Interviewer: The target is a transglutaminase-like domain-containing protein from Fibrobacteraceae: MTDLTANAPFTKLAKEKGVTTWEALKDYVANLPYGRTSNPKDLSLVLQEGRGTCSGKHAILACIAKENSIPDVHLMVSAFKMSAESTPKVQDVLEHFHLDYIPEAHCYLKENGKFEDYTRPGKFIEDFENTILDTKELTDPENVAVEKTAYHKQFIEKWLDEMFLPYSPEEMWRIREACIMSLSE

The starting binder is a nanobody: DVQLVESGGGLVQAGGSLRLSCAASGFTIRDVLTYWGRQAPGKGREWVSFIFGPGGLTAYASSVKGRFTISRDNAKNTLYLQMNNLKPEDTALYYCAKSDDDDGEISASWGQGTQVTVSS

Structure prediction before any mutation:
């Protein structure tokens, strides 16, 4: 059990919510409703508005871990296979474009060398670790939205070339958007 | 201000046709992903058809493929949905939408929709 004692901005916000240990903070954040804040570039809103996406949730945890000098907490992003097997609602889009999957991006923590996902209380995706195509550490948690998107687009460009697919990076990003929209609700 | 205004809905007999229109303002329809969705009473929203940015690629939900055609007139900044061989299960509030991409976080802006009712 690690006490959150830092005199620092994100730690102060956690303490205002009555969260005083690292273990309690991880549980608190995992149980926040999933959703965008009013401004994804301001990580304080995850705690102030009481919600977050995978990027916001894990970035605020990484920031607080850094403020409290908690060792071996790393903010990670992975490109993973979003397929009809894992995500049935994307089947029609994938089949239309003759794709087996699209590379989607997901943020999580690596703690003491172990995969840890605080997006929600349960699993993000069944068998997620076996769907991973690539992984990168994000070094600026306060800029997570920009870094994740840059990584994701760069991965897609490389992947398109390697797979000899007939789509431009812009077209693939739109196909990805269609897959995301097909998950609506 | 982004606005999407649907029109062309109404009551139609099974087997009939309707053409929906969506007048867009506040953005250039050619440059973004736009789509038609629908929501039947007591059911969740479902996508119907997408049309993609400058390349103009299209996709259709399996339930409407071969019967519905999405198109756009970039000069009029207007999205269309031609619906043929309509069935009672096509009864829904039809809305047009555009994708919003905020640093990789995808969401949609929707119009208020136009009602389509297909009688048997």
């Amino acid at each position: 059990m690690t006490d959150l004692t830092a005199n620092a901005p994100f730690t102060k916000l956690a303490k205002e919510k009555g969260v005083t240990t690292w273990e309690a903070l991880k549980d608190y954040v995992a149980n926040l409703p999933y959703g965008r804040t009013s401004n994804p570039k301001d990580l304080s809103l995850v705690l102030q508005e009481g919600r977050g996406t995978c990027s916001g949730k894990h970035a605020i945890l990484a920031c607080i871990a850094k403020e409290n000098s908690i060792p071996d907490v790393h903010l990670m992003v992975s490109a993973f296979k979003m397929s009809a097997e894992s995500t049935p609602k994307v089947q029609d889009v994938l089949e239309h474009f003759h794709l087996d999957y699209i590379p989607e991006a997901h943020c999580y923590l690596k703690e003491n060398g172990k995969f840890e996902d605080y997006t929600r209380p349960g699993k993000f995706i069944e068998d997620f670790e076996n769907t991973i195509l690539d992984t990168k550490e994000l070094t600026d948690p306060e800029n997570v939205a920009v870094e994740k998107t840059a990584y994701h687009k760069q991965f897609i460009e490389k992947w398109l070339d390697e797979m000899f697919l007939p789509y431009s990076p812009e077209e693939m990003w739109r196909i990805r958007e269609a897959c995301i929209m097909s998950l609506s609700e | 201000d982004v606005q999407l205004v649907e029109s062309g809905g109404g009551l139609v007999q099974a087997g009939g046709s309707l053409r929906l229109s969506c007048a867009a303002s506040g953005f250039t329809i050619r440059d973004v992903l736009t789509y038609w969705g629908r929501q039947a009473p007591g059911k969740g929203r479902e996508w119907v058809s997408f049309i993609f940015g400058p390349g103009g690629l299209t996709a259709y939900a399996s339930s409407v493929k071969g019967r519905f055609t999405i198109s756009r007139d970039n000069a009029k900044n207007t999205l269309y949905l031609q619906m043929n061989n309509l069935k009672p299960e096509d009864t829904a509030l039809y809305y047009c939408a555009k994708s919003d991409d905020d640093d990789g976080e995808i969401s949609a802006s929707w119009g208020q929709g136009t009602q389509v009712t297909v009688s048997s």

Where do they meet?

Designer: Mainly along the target's helical stretch from Glu171 to Ser182. The binder's CDR2 loop and framework also reach the target's Asp92 to Phe97, while CDR3 extends toward its Arg36 and Thr149. Numbering is sequential along each chain, not by an antibody scheme. All structures and binding changes here are computed, not measured.

Interviewer: The first candidate changes aspartate 103 to tyrosine in CDR3. The aspartate touches target Ala145 and has a backbone hydrogen bond to Thr149. Does predicted binding go down?

Designer: No, it goes up, and this becomes the running best. Tyrosine keeps those contacts and adds target Lys41 and Val146, probably because its ring covers more surface. Binder Glu105 also gains contacts, although binder Asp102 loses its salt bridge to target Arg36.

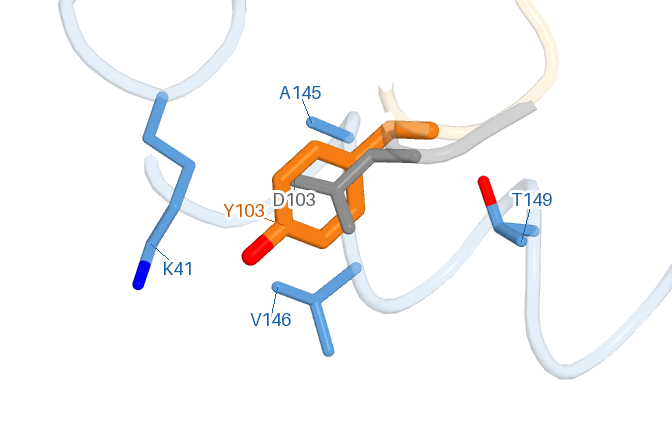
Aspartate 103 to tyrosine, with the old side chain gray, the new one orange, and target Lys41, Ala145, Val146 and Thr149 blue. Here and below, any dashes link polar atoms that lie close in one sampled model; the text follows the consensus of the predictions, so the two can differ.

Interviewer: What does phenylalanine 50 to methionine do to predicted affinity? That CDR2 ring rests against target Ala178 and Met181.

Designer: It leaves it about the same, so phenylalanine stays. Methionine reaches the same residues, suggesting that a flexible hydrophobic chain can stand in for the ring.

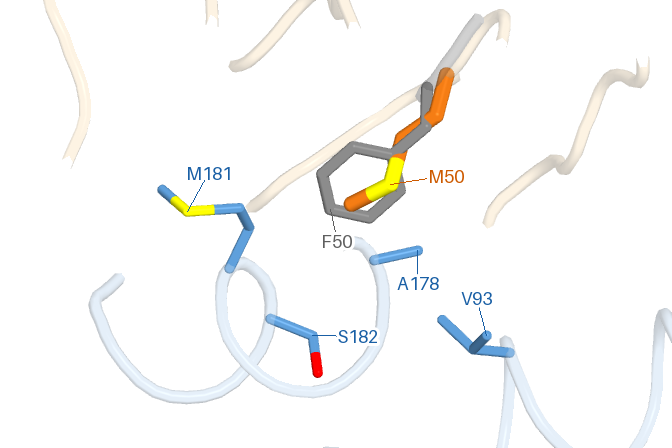
Phenylalanine 50 to methionine, beside target Val93, Ala178, Met181 and Ser182.

Interviewer: Take glycine 55 to arginine in CDR2 with isoleucine 106 to valine in CDR3. The glycine has no lasting contact; the isoleucine meets target Glu177, Ile180 and Met181. Is predicted binding strength sacrificed?

Designer: No, it improves, and both edits carry forward. Arginine forms a salt bridge with target Glu171 and a hydrogen bond to the backbone of target Pro166, while valine keeps isoleucine's partners. The charge pairing is a plausible cause, but neither edit is isolated.

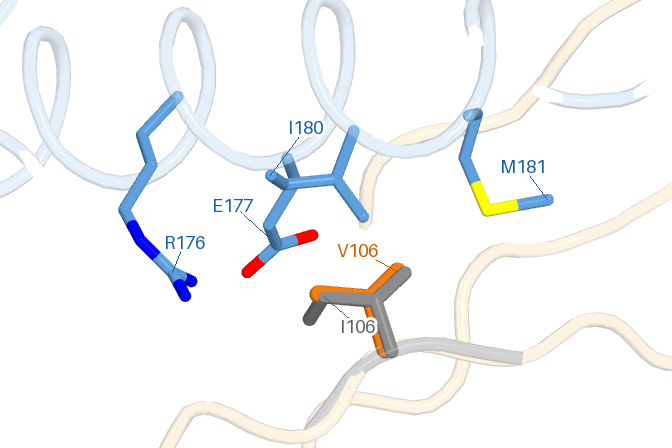
Isoleucine 106 to valine, beside target Arg176, Glu177, Ile180 and Met181.

Interviewer: In CDR1, Asp31 has a backbone hydrogen bond to target Arg174. After aspartate 31 to threonine, does modelled binding fall?

Designer: No, it stays level, and the edit is left behind. The bond persists, as one might expect when it runs through the backbone.

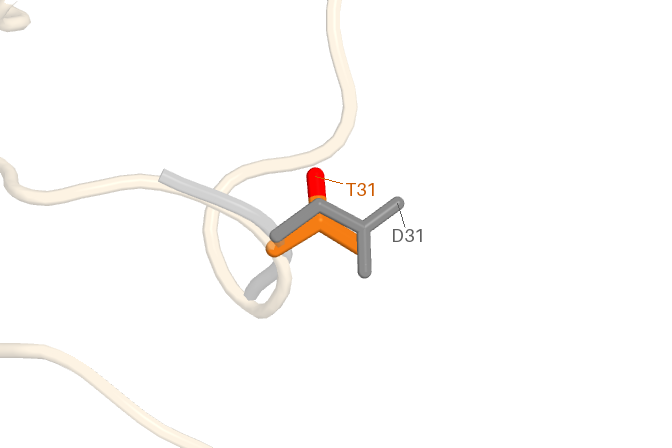
Aspartate 31 to threonine, with no target residue near enough to draw.

Interviewer: In CDR3, Ser99 hydrogen-bonds to target Glu177. What does serine 99 to valine do to computed affinity?

Designer: It raises it, so valine joins the running best. The hydrogen bond gives way to packing against target Glu177 and Met181. A small nonpolar group seems to suit this spot better than a hydroxyl.

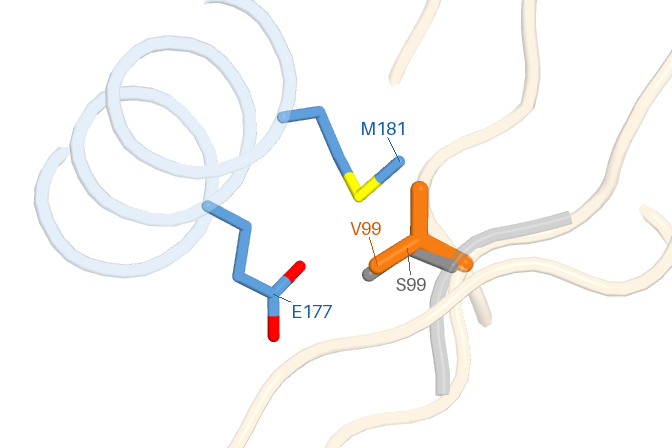
Serine 99 to valine, beside target Glu177 and Met181.

Interviewer: Consider aspartate 101 to histidine with valine 106 to methionine, both in CDR3. The aspartate hydrogen-bonds to target Trp173 and lies against the similarly charged Glu177; the valine meets target Glu177, Ile180 and Met181. Does the pair sacrifice predicted strength?

Designer: Yes, and neither is kept. Histidine hydrogen-bonds to target Glu177 and methionine retains valine's partners, but binder Tyr103 and Gly104 lose backbone bonds to target Thr149 and Arg176. The added bulk may displace the loop.

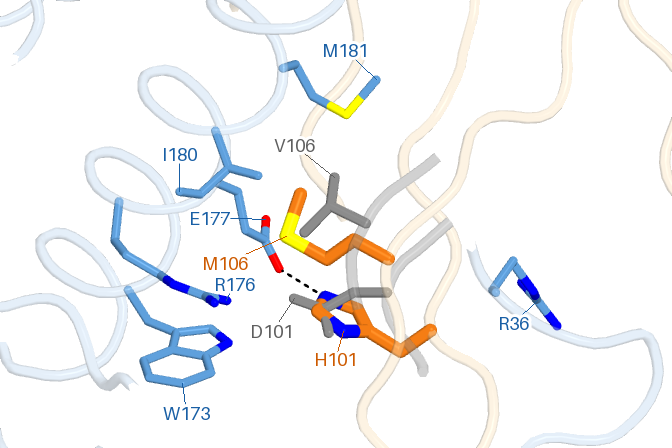
Aspartate 101 to histidine and valine 106 to methionine, near target Trp173, Glu177, Ile180 and Met181.

Interviewer: Now threonine 28 to isoleucine in CDR1, with phenylalanine 52 to leucine in CDR2. The threonine has no stable contact; the ring touches target Phe97, Glu171, Arg174 and Ile175. Does predicted binding drop?

Designer: No, it holds level, and the running best stands. Isoleucine stays off the target, and leucine meets the ring's partners, so an aromatic group seems optional there.

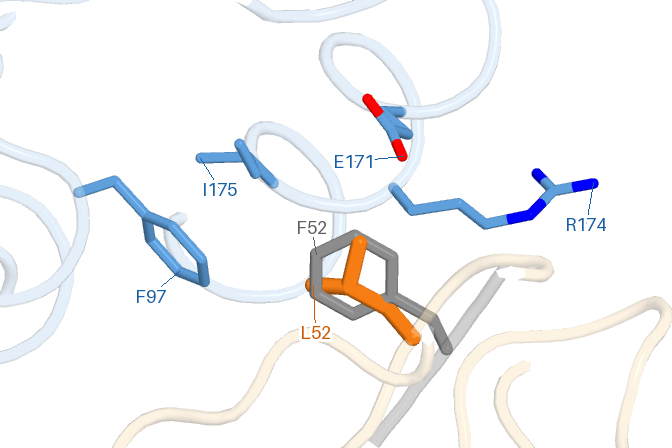
Phenylalanine 52 to leucine, among target Phe97, Glu171, Arg174 and Ile175.

Interviewer: What does aspartate 101 to histidine alone do to expected affinity, given the aspartate's contacts with target Trp173 and Glu177?

Designer: It reduces it, so aspartate stays. Histidine loses the bond to target Trp173 and only grazes Arg174 and Glu177. Its ring may fit poorly enough to outweigh any relief of charge repulsion.

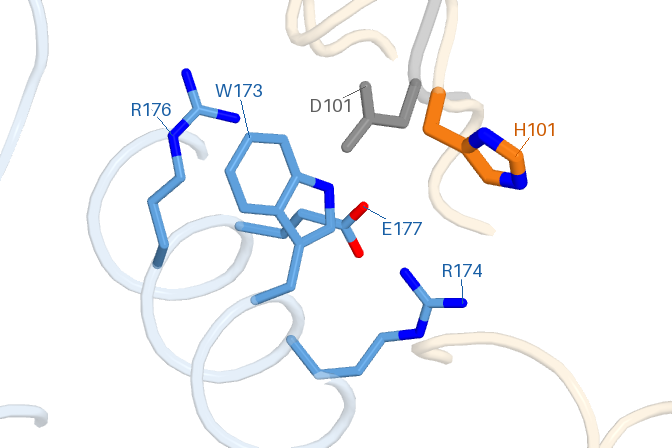
Aspartate 101 to histidine, beside target Trp173, Arg174, Arg176 and Glu177.

Interviewer: In CDR2, Thr58 has a backbone hydrogen bond to target His96. Does threonine 58 to methionine cost modelled binding strength?

Designer: No, strength is preserved, though the edit is not adopted. The bond disappears and methionine only brushes target His96 and Phe97, suggesting that this bond is dispensable.

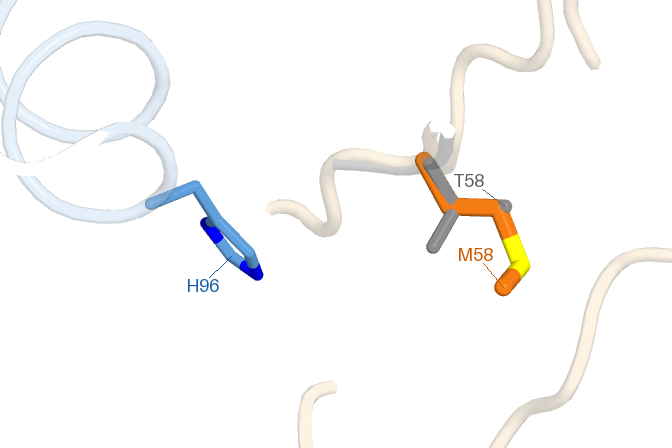
Threonine 58 to methionine, beside target His96.

Interviewer: Pair phenylalanine 52 to leucine with tyrosine 103 to proline. The phenylalanine sits in the patch around target Phe97 and Ile175; the tyrosine engages target Lys41, Ala145, Val146 and Thr149. Does predicted binding go down?

Designer: Yes, it does, and both are dropped. Leucine keeps its patch, but proline retains only target Ala145, and neighbouring CDR3 contacts vanish. Proline is smaller, rigid and lacks a backbone NH, making it the likelier cause, though no candidate isolates it.

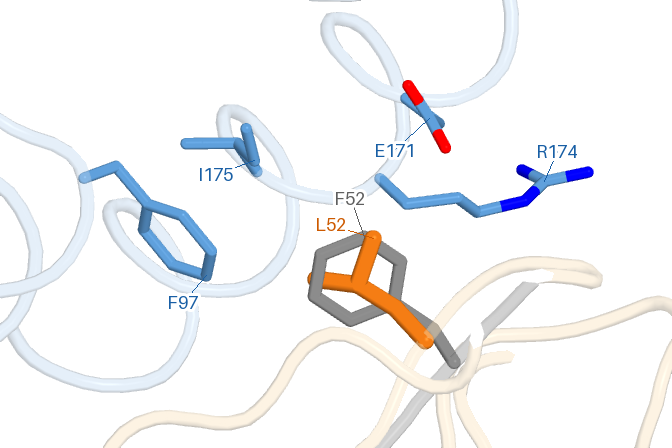
Phenylalanine 52 to leucine, beside target Phe97, Glu171, Arg174 and Ile175.

Interviewer: What does phenylalanine 52 to leucine with valine 99 to alanine do to computed affinity? The ring occupies that same patch, and the valine touches target Glu177 and Met181.

Designer: It changes little, so neither carries forward. Leucine loses target Glu171, and alanine only skims target Glu177. Valine's earlier advantage may therefore owe something to removing serine's hydroxyl, rather than to packing alone.

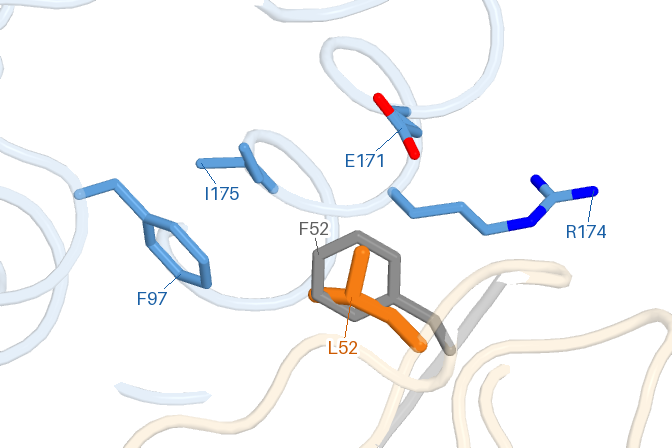
Phenylalanine 52 to leucine, with target Phe97, Glu171, Arg174 and Ile175.

Interviewer: Does phenylalanine 52 to leucine with valine 106 to leucine sacrifice predicted strength? The ring lies by target Phe97 and Ile175, the valine against target Glu177, Ile180 and Met181.

Designer: No, it is preserved, and the running best is unchanged. Binder Leu52 again misses target Glu171, while Leu106 keeps valine's partners. Both positions appear to tolerate a different hydrophobic shape.

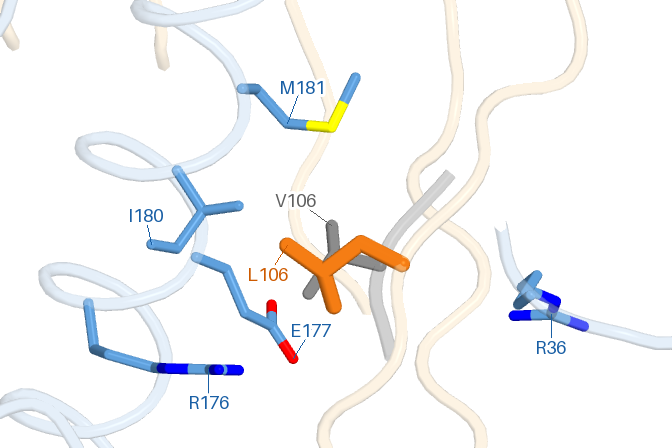
Valine 106 to leucine, near target Arg36, Glu177, Ile180 and Met181.

Interviewer: In CDR3, Asp100 lightly touches target Arg36, and Asp101 contacts target Trp173 and Glu177. After aspartate 100 to asparagine and aspartate 101 to asparagine, does modelled binding fall?

Designer: No, it stays level, and the aspartates remain. Binder Asn100 has no lasting contact, while Asn101 hydrogen-bonds to target Glu177 instead of Trp173. Neither the charge nor that original bond seems essential, which points to size or shape as histidine's problem.

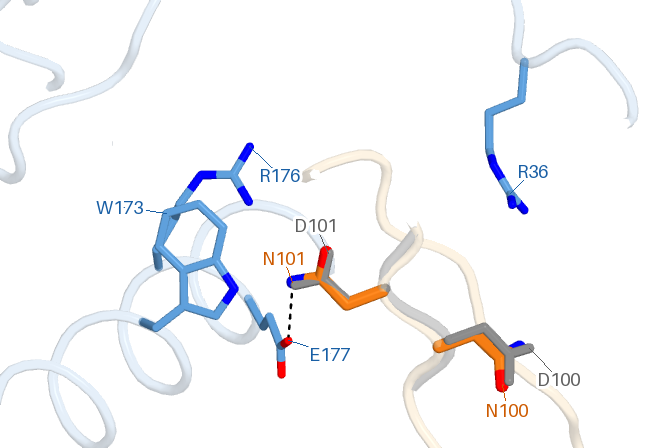
Aspartates 100 and 101 to asparagine, near target Arg36, Trp173, Arg176 and Glu177.

Interviewer: What does valine 99 to arginine do to predicted affinity, where the valine rests against target Glu177 and Met181?

Designer: It reduces it, so valine stays. Arginine keeps target Met181 and forms a salt bridge with Glu185, but binder Ser62 loses its hydrogen bonds to target Asp92. The long side chain may shift how the whole nanobody sits.

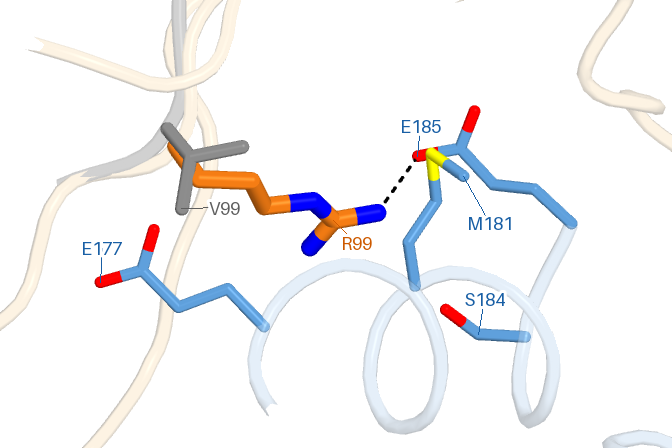
Valine 99 to arginine, beside target Glu177, Met181, Ser184 and Glu185.

Interviewer: Does phenylalanine 52 to methionine with valine 99 to alanine cost expected strength? The old residues cover the patches around target Phe97 and Met181, respectively.

Designer: No, it holds, and the running best stands. Methionine reaches target Phe97, Arg174 and Ile175, while alanine hardly meets target Glu177. Nonpolar character may matter more than exact shape here.

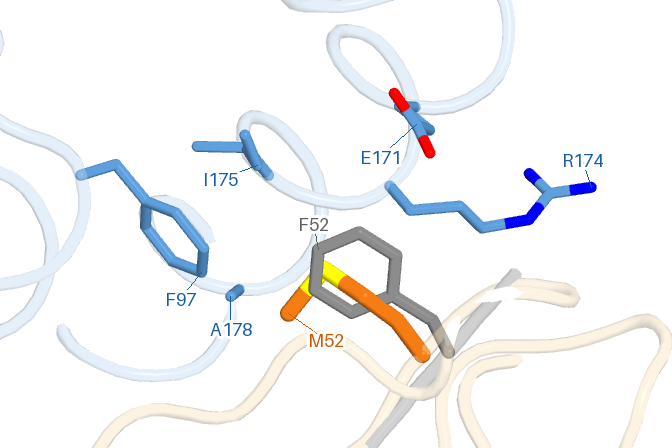
Phenylalanine 52 to methionine, among target Phe97, Glu171, Arg174, Ile175 and Ala178.

Interviewer: In CDR2, Pro54 makes no consistent target contact. After proline 54 to aspartate, does predicted binding go down?

Designer: No, it stays level, and proline is retained. Aspartate finds no partner either, which probably explains why so little changes.

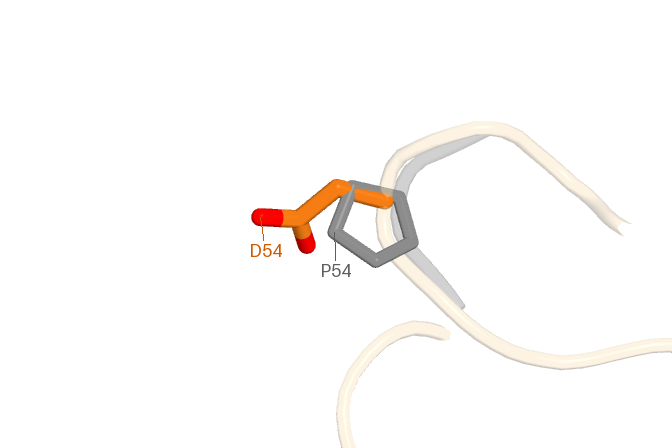
Proline 54 to aspartate, with no target residue near enough to draw.

Interviewer: Which candidate ranks highest overall?

Designer: The one combining glycine 55 to arginine, serine 99 to valine, aspartate 103 to tyrosine and isoleucine 106 to valine. Its predicted binding is far better than the start's, and its interface is confidently modelled.

Its sequence is: DVQLVESGGGLVQAGGSLRLSCAASGFTIRDVLTYWGRQAPGKGREWVSFIFGPRGLTAYASSVKGRFTISRDNAKNTLYLQMNNLKPEDTALYYCAKVDDDYGEVSASWGQGTQVTVSS

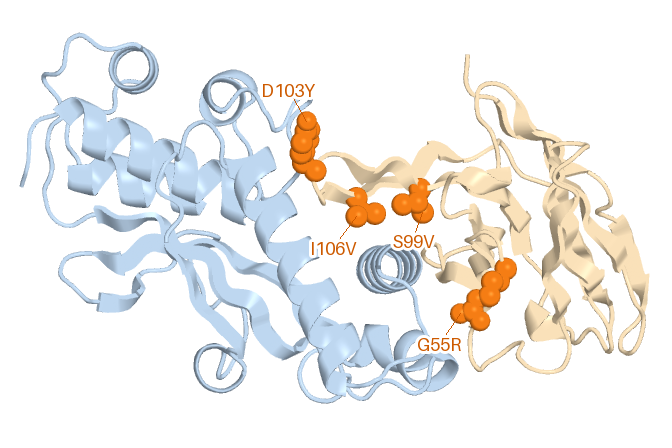
The whole final complex, with the target pale blue, the binder pale orange and side chains that differ from the start as orange spheres.

Interviewer: What does this target want from a binder?

Designer: The predictions favor hydrophobic cover over the target's Phe97, Ile175, Ala178, Ile180 and Met181, supplied by binder positions including 33, 35, 50, 52, 57 and 106, with framework Trp47 alongside. Positions 50, 52 and 106 accept some other nonpolar shapes. Around that core, they favor tyrosine at 103 to reach target Lys41 and Val146, and arginine at 55 facing target Glu171, though that gain appears only together with valine at 106.

Binder position 99 does best with a small nonpolar side chain, and 101 with a compact polar one such as aspartate or asparagine. The predictions argue against arginine at 99, histidine at 101 and probably proline at 103. Even a new salt bridge or hydrogen bond may not pay when contacts elsewhere are lost with it.